# Nanobody substitutions against a winged helix DNA-binding protein from Bacillota

Target sequence: MNELNEQILDAWIQLTTAINNERIVSEMPLNEALICRMLYHNKERNITATDLCGWTKMQKSQMNRTLISMEQKGWIHRQRSEKDKRQIFIVLNEDKMILYREQHEHILSIVNKLVDRIGEENANQALKLFNLIAQIAGEEIV

Starting nanobody, numbered sequentially along the chain: DVQLQASGGGSVQAGGSLRLSCVASQNIDYFSVFGWYRQVPGSQRERVALIAKKGSGAAGSVEGRFTISRDNAKNSIYLQMNNLKPEDSAVYYCRALHDSEYWGQGTQVTVSS

This is the structural model for those sequences.
């Protein structure tokens, strides 16, 4: 029983270490990359911090701190609504869109190499397990 | 398979200019992003300039001295390098991205003071 759990933990640590050694993590924190992803793929809408919280499942205080950091780094700016000046929209800066696209395509190239090496059947099984684990973690299985 | 051939490097005195070329083995409209990167021995590759598949979104770099451009008819991506400085000396690599990434073999740029 403990042997399997120790093996899973060791594998998780090794995987996390390998992901961190790729340049993906060194360029942008995961939370910021997720927010950029949501803003980029929904850029035709007016997007609020509340929308981002719903999509990312981040808590409001964590979202606020993350947005401040992204604004300081020049990834986003805030835009007041012309109709309701109390309403604030989050906008991905245009000069950063190509940088996001480069980073996104780089991540996809790594995923593509992984899928090629493990095979599509194994990749589909991993996808199912990752989605299940994410669902369970979101349900607080403490 | 996609092949990228980088060329146009060489030796130049400080203040000079060079134009690097990267020729792709297939239609460059296929790729989402192209870039130029440079590397000095013992260091990581550094992003120099990016250009998107279409229109707007091109990014120049290095204090506004370098400009990336593309010529779809020649399947080529260019890096115009102006007002070169000795610290610009490096191997310059082109890169193409769409689901996979492809690198050129590199072209040496040497800038003497």
């Amino acid at each position: 029983m403990n042997e399997l759990n120790e093996q899973i933990l060791d594998a998780w640590i090794q995987l996390t270490t390998a992901i961190n050694n790729e340049r993906i993590v060194s360029e942008m924190p995961l939370n910021e990359a997720l927010i950029c992803r949501m803003l980029y793929h929904n850029k035709e809408r007016n997007i609020t911090a509340t929308d981002l919280c719903g999509w990312t499942k981040m808590q409001k205080s964590q979202m606020n701190r993350t947005l401040i950091s992204m604004e300081q780094k020049g990834w986003i700016h805030r835009q007041r609504s012309e109709k309701d000046k109390r309403q604030i929209f989050i906008v991905l800066n245009e000069d950063k869109m190509i940088l996001y696209r480069e980073q996104h395509e780089h991540i996809l190239s790594i995923v593509n190499k992984l899928v090629d090496r493990i095979g599509e059947e194994n990749a589909n099984q991993a996808l199912k397990l990752f989605n299940l684990i994410a669902q369970i973690a979101g349900e607080e299985i403490v | 398979d996609v092949q990228l051939q980088a060329s146009g490097g060489g030796s130049v005195q400080a203040g000079g200019s060079l134009r690097l070329s990267c020729v792709a083995s297939q239609n460059i409209d296929y790729f989402s992003v192209f870039g130029w990167y440079r590397q000095v021995p013992g260091s990581q590759r550094e992003r120099v300039a990016l250009i998107a598949k279409k229109g707007s979104g091109a990014a120049g770099s290095v204090e506004g001295r370098f400009t990336i451009s593309r010529d779809n008819a020649k399947n080529s991506i260019y890096l115009q390098m102006n007002n070169l400085k000795p610290e610009d000396s490096a191997v310059y690599y082109c890169r193409a991205l769409h689901d996979s990434e492809y690198w050129g073999q590199g072209t040496q740029v040497t800038v003497s003071s």

All structures and binding outcomes described here come from computation rather than measurement.

## The face around target Ile98, Glu102 and Glu105

Step 1, p.Val33Glu + p.Leu50Val + p.Arg95Asn, ranks far worse than the parent, here the starting nanobody. In the parent, Val33 (CDR1) rests against target Arg101 and Glu102, and Leu50 (CDR2) against target Ile98, Leu99 and Glu102. Arg95 (CDR3) forms a salt bridge to target Glu102 and a hydrogen bond to His106. The variant has no reliable pose, but adding an acid near Glu102 while removing its positive partner is a plausible cause.

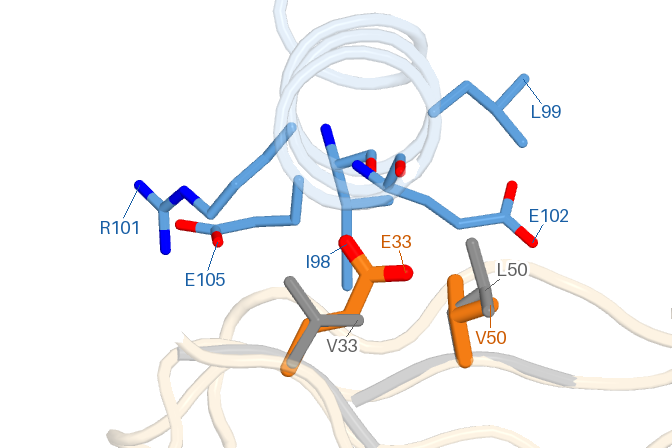
Substitutions p.Leu50Val and p.Val33Glu overlaid on the parent pose, with old side chains gray, new ones orange and target Ile98, Leu99, Arg101, Glu102 and Glu105 blue. Throughout, dashed lines are the polar contacts of just the one model drawn; only those that persist from model to model count as bonds in the text.

In step 2, p.Leu50His + p.Gly57Thr + p.Asp99His gives a much poorer predicted binder that cannot be placed with confidence. In the parent, Gly57 (CDR2) grazes target Ile98, and Asp99 (CDR3) makes a backbone hydrogen bond to target Glu105 despite their like charges. A polar ring at position 50 may suit the aliphatic patch beneath it badly.

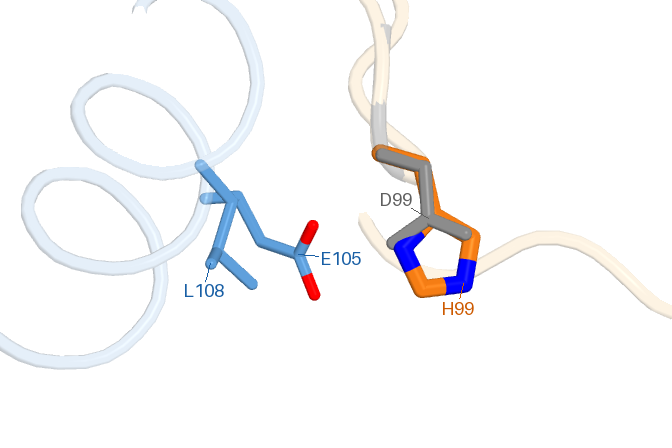
Substitution p.Asp99His on the parent pose, near target Glu105 and Leu108.

Step 3, p.Leu97Met + p.Glu101Met in CDR3, is computed to be strongly unfavorable, and its pose is uncertain. The parent's Leu97 lies against target Glu102 and Glu105, while its Glu101 hydrogen-bonds to target His106 and touches Ser109. Methionines would replace branched packing with a flexible chain and remove a good hydrogen-bond acceptor.

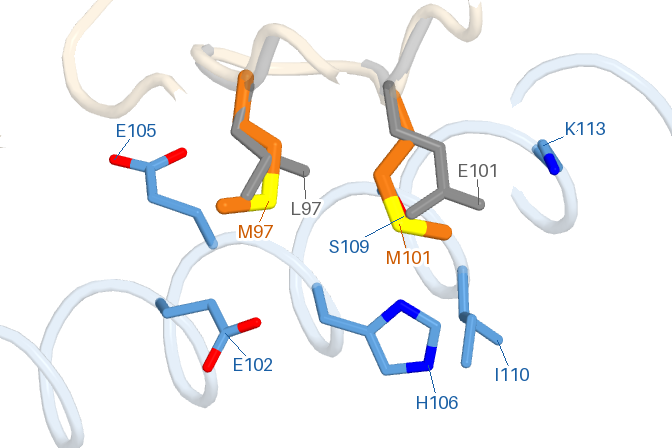
Substitutions p.Leu97Met and p.Glu101Met on the parent pose, with target Glu102, Glu105, His106 and Ser109.

Step 4, p.Tyr30Arg + p.Ala52Gly, ranks level with the parent and is not kept. Position 30 (CDR1) makes no lasting contact with either side chain. Without the Ala52 methyl (CDR2), packing on target Ile98 fades to a graze, but binder Val33 now reaches that residue, perhaps in compensation. Binder Glu101 loses its hydrogen bond to target His106.

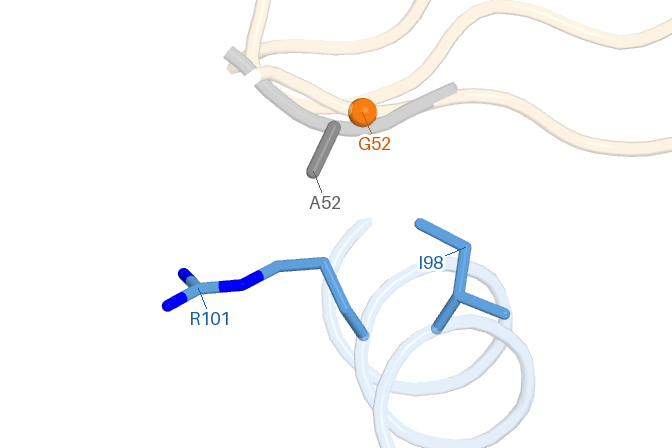
Substitution p.Ala52Gly beside target Ile98 and Arg101.

With p.Leu50Phe + p.Gly57Arg, step 5, the modelled interaction gets far weaker and no dependable pose emerges. Both positions face target Ile98 in the parent. Phenylalanine is hydrophobic like leucine, so its shape may be the problem, although a long arginine in place of glycine could also crowd the site.

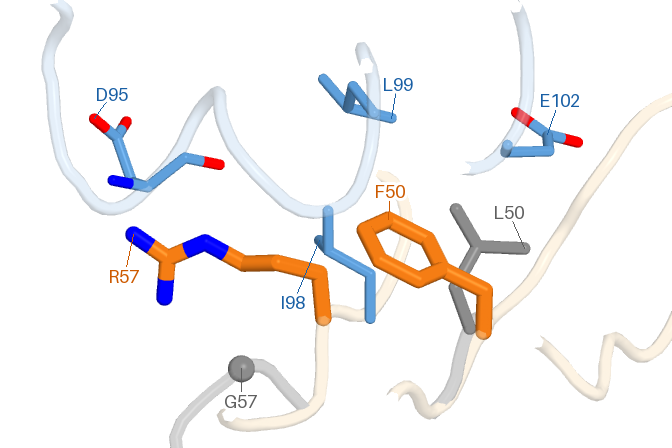
Substitutions p.Leu50Phe and p.Gly57Arg on the parent pose, facing target Asp95, Ile98, Leu99 and Glu102.

Step 6, p.Ser32Lys + p.Leu50Asn, is expected to reduce affinity sharply. The parent's Ser32 (CDR1) touches and hydrogen-bonds to target Glu105. Lysine could in principle pair with that acid, but the variant finds no convincing pose, possibly because asparagine covers target Ile98 and Leu99 poorly.

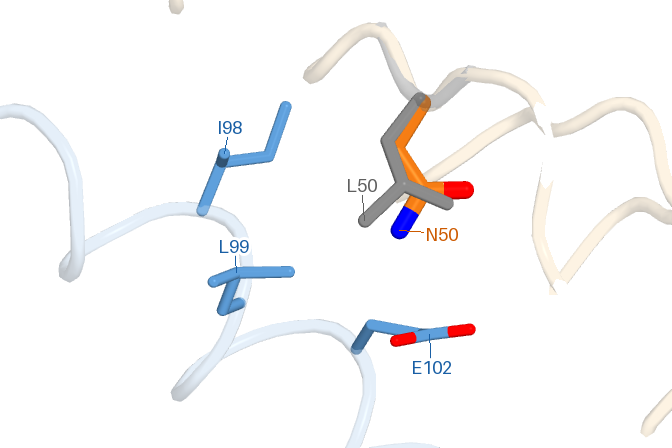
Substitution p.Leu50Asn on the parent pose, opposite target Ile98, Leu99 and Glu102.

## CDR3 and neighboring loops along the target helix

Step 7, p.Leu97Trp + p.Ser100Ala + p.Glu101Trp, ranks far worse, with no trustworthy placement. Alanine lacks the hydroxyl through which binder Ser100 can hydrogen-bond to target Asn112. The bulky indoles may also fail to fit where the binder's Leu97 and Glu101 meet the helix.

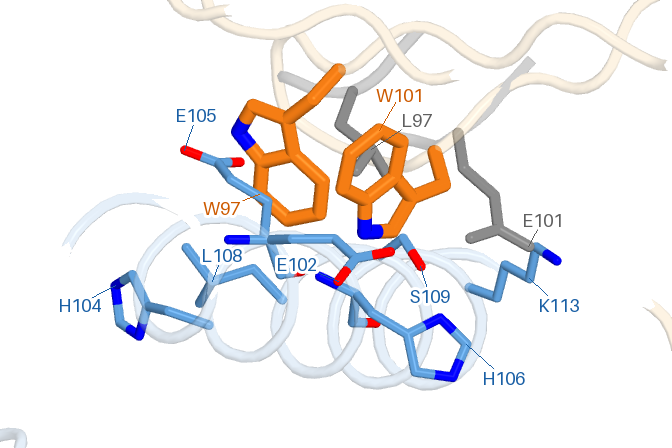
Substitutions p.Glu101Trp and p.Leu97Trp on the parent pose, along target Glu102, Glu105, His106 and Ser109.

In step 8, p.Asp99Gln + p.Glu101Thr leaves the modelled interaction essentially unchanged, and the parent stays. Gln99 keeps the backbone hydrogen bond to target Glu105 without the like charge. The shorter Thr101, however, loses the bond to target His106 and only brushes Ser109, and binder Leu97 comes off target Glu102. Relief of repulsion may offset these losses.

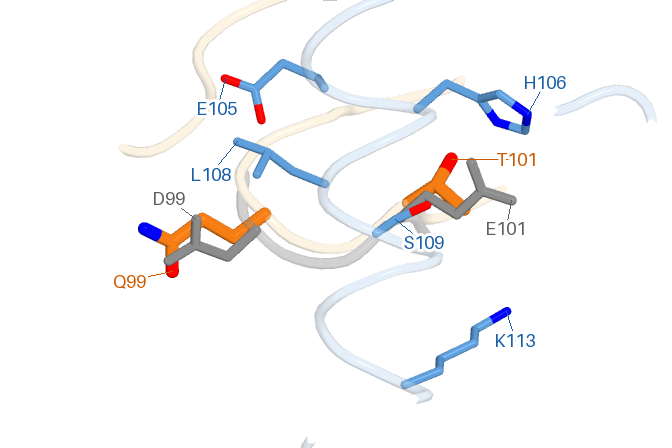
Substitutions p.Asp99Gln and p.Glu101Thr near target Glu105, His106 and Ser109.

Step 9, p.Lys54Asp + p.His98Asn + p.Asp99Gly, gives a better predicted binder, which becomes the parent. Position 54 (CDR2) has no steady contact before or after, and position 98 (CDR3) still only skims target Glu105. Gly99 removes the charge beside Glu105, and its backbone now hydrogen-bonds to target Asn112 as well as Glu105, although binder Glu101 stops packing on target Ser109. Glycine may let the loop settle closer, but its contribution is not isolated.

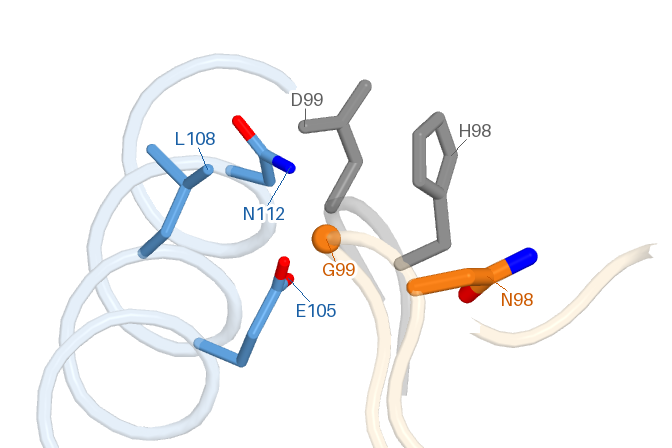
Substitutions p.Asp99Gly and p.His98Asn beside target Glu105, Leu108 and Asn112.

Step 10, p.Ser32Trp + p.Leu97Asn + p.Gly99Ser, is computed to be highly unfavorable and leaves the pose unresolved. All of these positions meet target Glu105 in the parent: Ser32 by a hydrogen bond, Leu97 by packing and Gly99 through its backbone. Lost leucine packing, an oversized indole or a less pliable loop could each contribute.

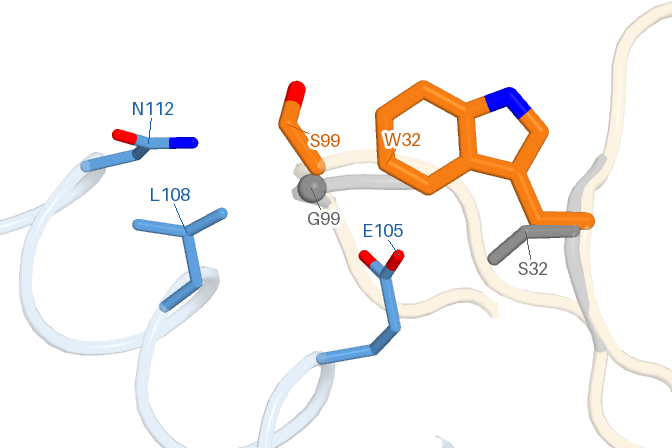
Substitutions p.Ser32Trp and p.Gly99Ser on the parent pose, with target Glu105, Leu108 and Asn112.

After p.Ser56Lys + p.Arg95Tyr, step 11, the modelled interaction is much weaker and the binder's position is unclear. The parent's Ser56 (CDR2) has only a glancing contact with target Ile98. Arg95 is the likelier source of the loss, since tyrosine, like asparagine in step 1, cannot form its salt bridge to target Glu102.

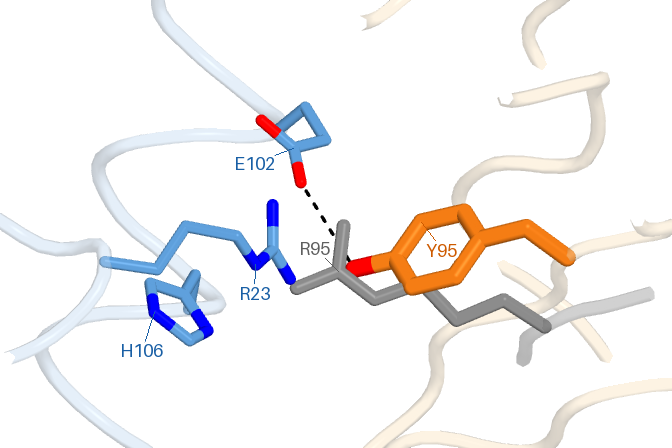
Substitution p.Arg95Tyr with target Arg23, Glu102 and His106.

Step 12, p.Leu50Ile + p.Asn98Trp + p.Gly99Arg, ranks worse. Ile50 preserves the contacts with target Ile98, Leu99 and Glu102, and Trp98, for all its size, still only skims target Glu105. Arg99 keeps the backbone bond to target Asn112 but loses the one to Glu105, and gains no salt bridge. In the binder framework, Tyr37 stops packing on target Glu102 and Arg47 loses its salt bridge to target Glu27, suggesting a shift across the interface.

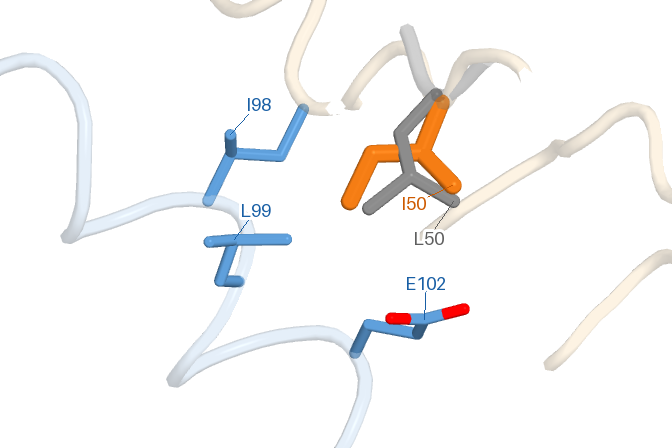
Substitution p.Leu50Ile against target Ile98, Leu99 and Glu102.

## CDR1 and CDR2 around target Ile98

Step 13, p.Leu50Tyr + p.Ala58Ser + p.Gly99Asp, yields a far poorer predicted binder without a settled pose. The parent's Ala58 (CDR2) scarcely reaches target Ile98. Asp99 would restore the like charge near target Glu105, but the starting design holds a pose with that residue, so suspicion falls more on the ring at position 50.

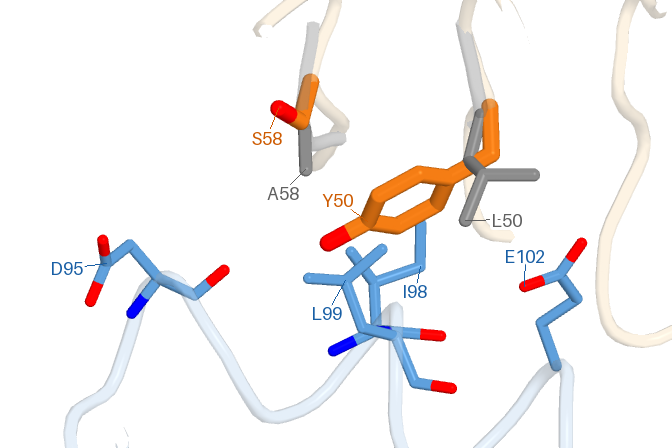
Substitutions p.Leu50Tyr and p.Ala58Ser on the parent pose, near target Asp95, Ile98, Leu99 and Glu102.

Step 14, p.Ser32Tyr + p.Ala52Gly, is expected to enhance affinity and is carried forward. Tyr32 trades the serine's hydrogen bond to target Glu105 for packing across Arg101 and Glu105, whose long side chains offer a ring a surface to lie on. Gly52 again loosens contact with target Ile98, and binder Gly99 gains a hydrogen bond to the backbone of target Ser109. Because p.Ala52Gly belongs to a neutral pair in step 4, tyrosine is the likelier contributor, though the parents differ.

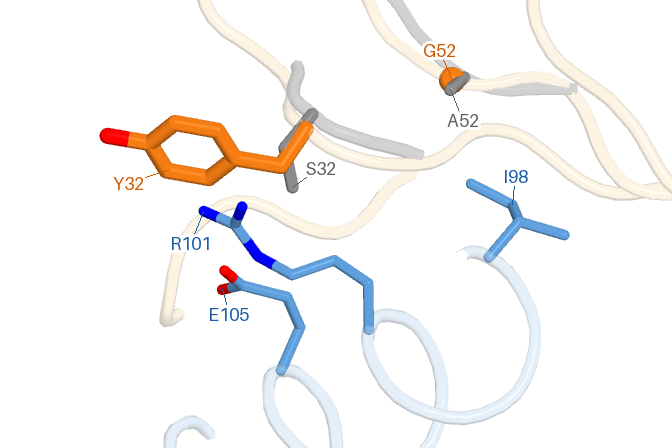
Substitutions p.Ser32Tyr and p.Ala52Gly beside target Ile98, Arg101 and Glu105.

Step 15, p.Ser56Ile + p.Ala58Tyr, ranks better and is retained. The substituted residues' own contacts do not explain this: Ile56 grazes target Ile98 as serine does, and Tyr58 loses the alanine's faint contact. Instead, binder Asp54, introduced in step 9, now packs against and hydrogen-bonds to target Tyr40 and forms a salt bridge with target Lys43. The substitutions may reshape CDR2 so that this acid reaches its partners.

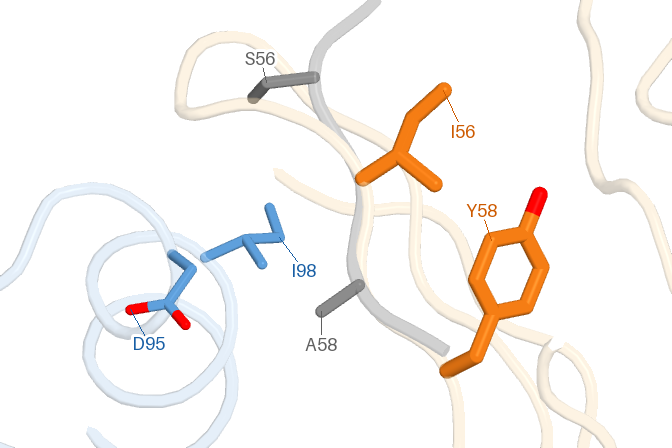
Substitutions p.Ser56Ile and p.Ala58Tyr near target Asp95 and Ile98.

## The interface as a whole

The best design overall combines the substitutions of steps 9, 14 and 15. It ranks far better than the starting nanobody, and its interface is predicted with moderate confidence.

Final sequence: DVQLQASGGGSVQAGGSLRLSCVASQNIDYFYVFGWYRQVPGSQRERVALIGKDGIGYAGSVEGRFTISRDNAKNSIYLQMNNLKPEDSAVYYCRALNGSEYWGQGTQVTVSS

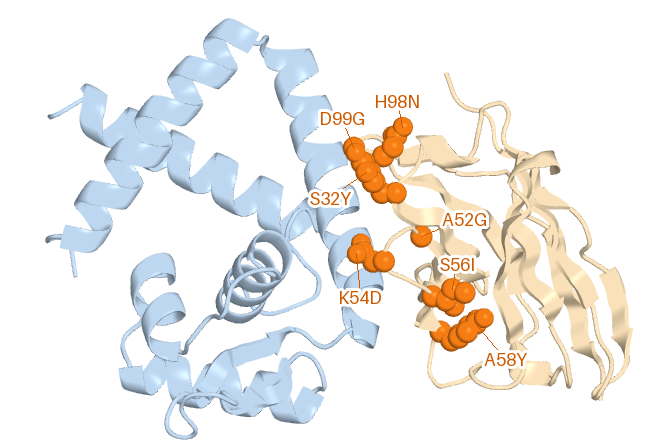
The final complex, with the target pale blue, the binder pale orange and side chains that differ from the start as orange spheres.

The predictions favor a binder that surrounds target Glu102 with positive charge and hydrogen-bond donors, supplied here by Arg95 and the framework's Arg47 and Tyr37. Arg47 also pairs with target Glu27, and binder Gln44 hydrogen-bonds to target Arg23. Medium-sized aliphatic side chains suit the neighboring surface: Leu50 over target Ile98 and Leu99, Val33 against Ile98 and Arg101, and Leu97 against Glu102 and Glu105.

Toward the edges, the predictions favor tyrosine at binder position 32 across target Arg101 and Glu105, and glycine at 99, whose backbone meets target Glu105 and Asn112. They also favor an acid at 54, provided CDR2 presents it to target Tyr40 and Lys43. Binder Glu101 hydrogen-bonds to target His106, but appears more negotiable.

The changes to avoid are ringed or polar residues at binder position 50, loss of the positive charge at 95, replacement of Leu97 and, probably, an acid beside target Glu105. Every variant altering Leu50, Arg95 or Leu97 ranks worse, although each carries other substitutions too, so these preferences remain inferences.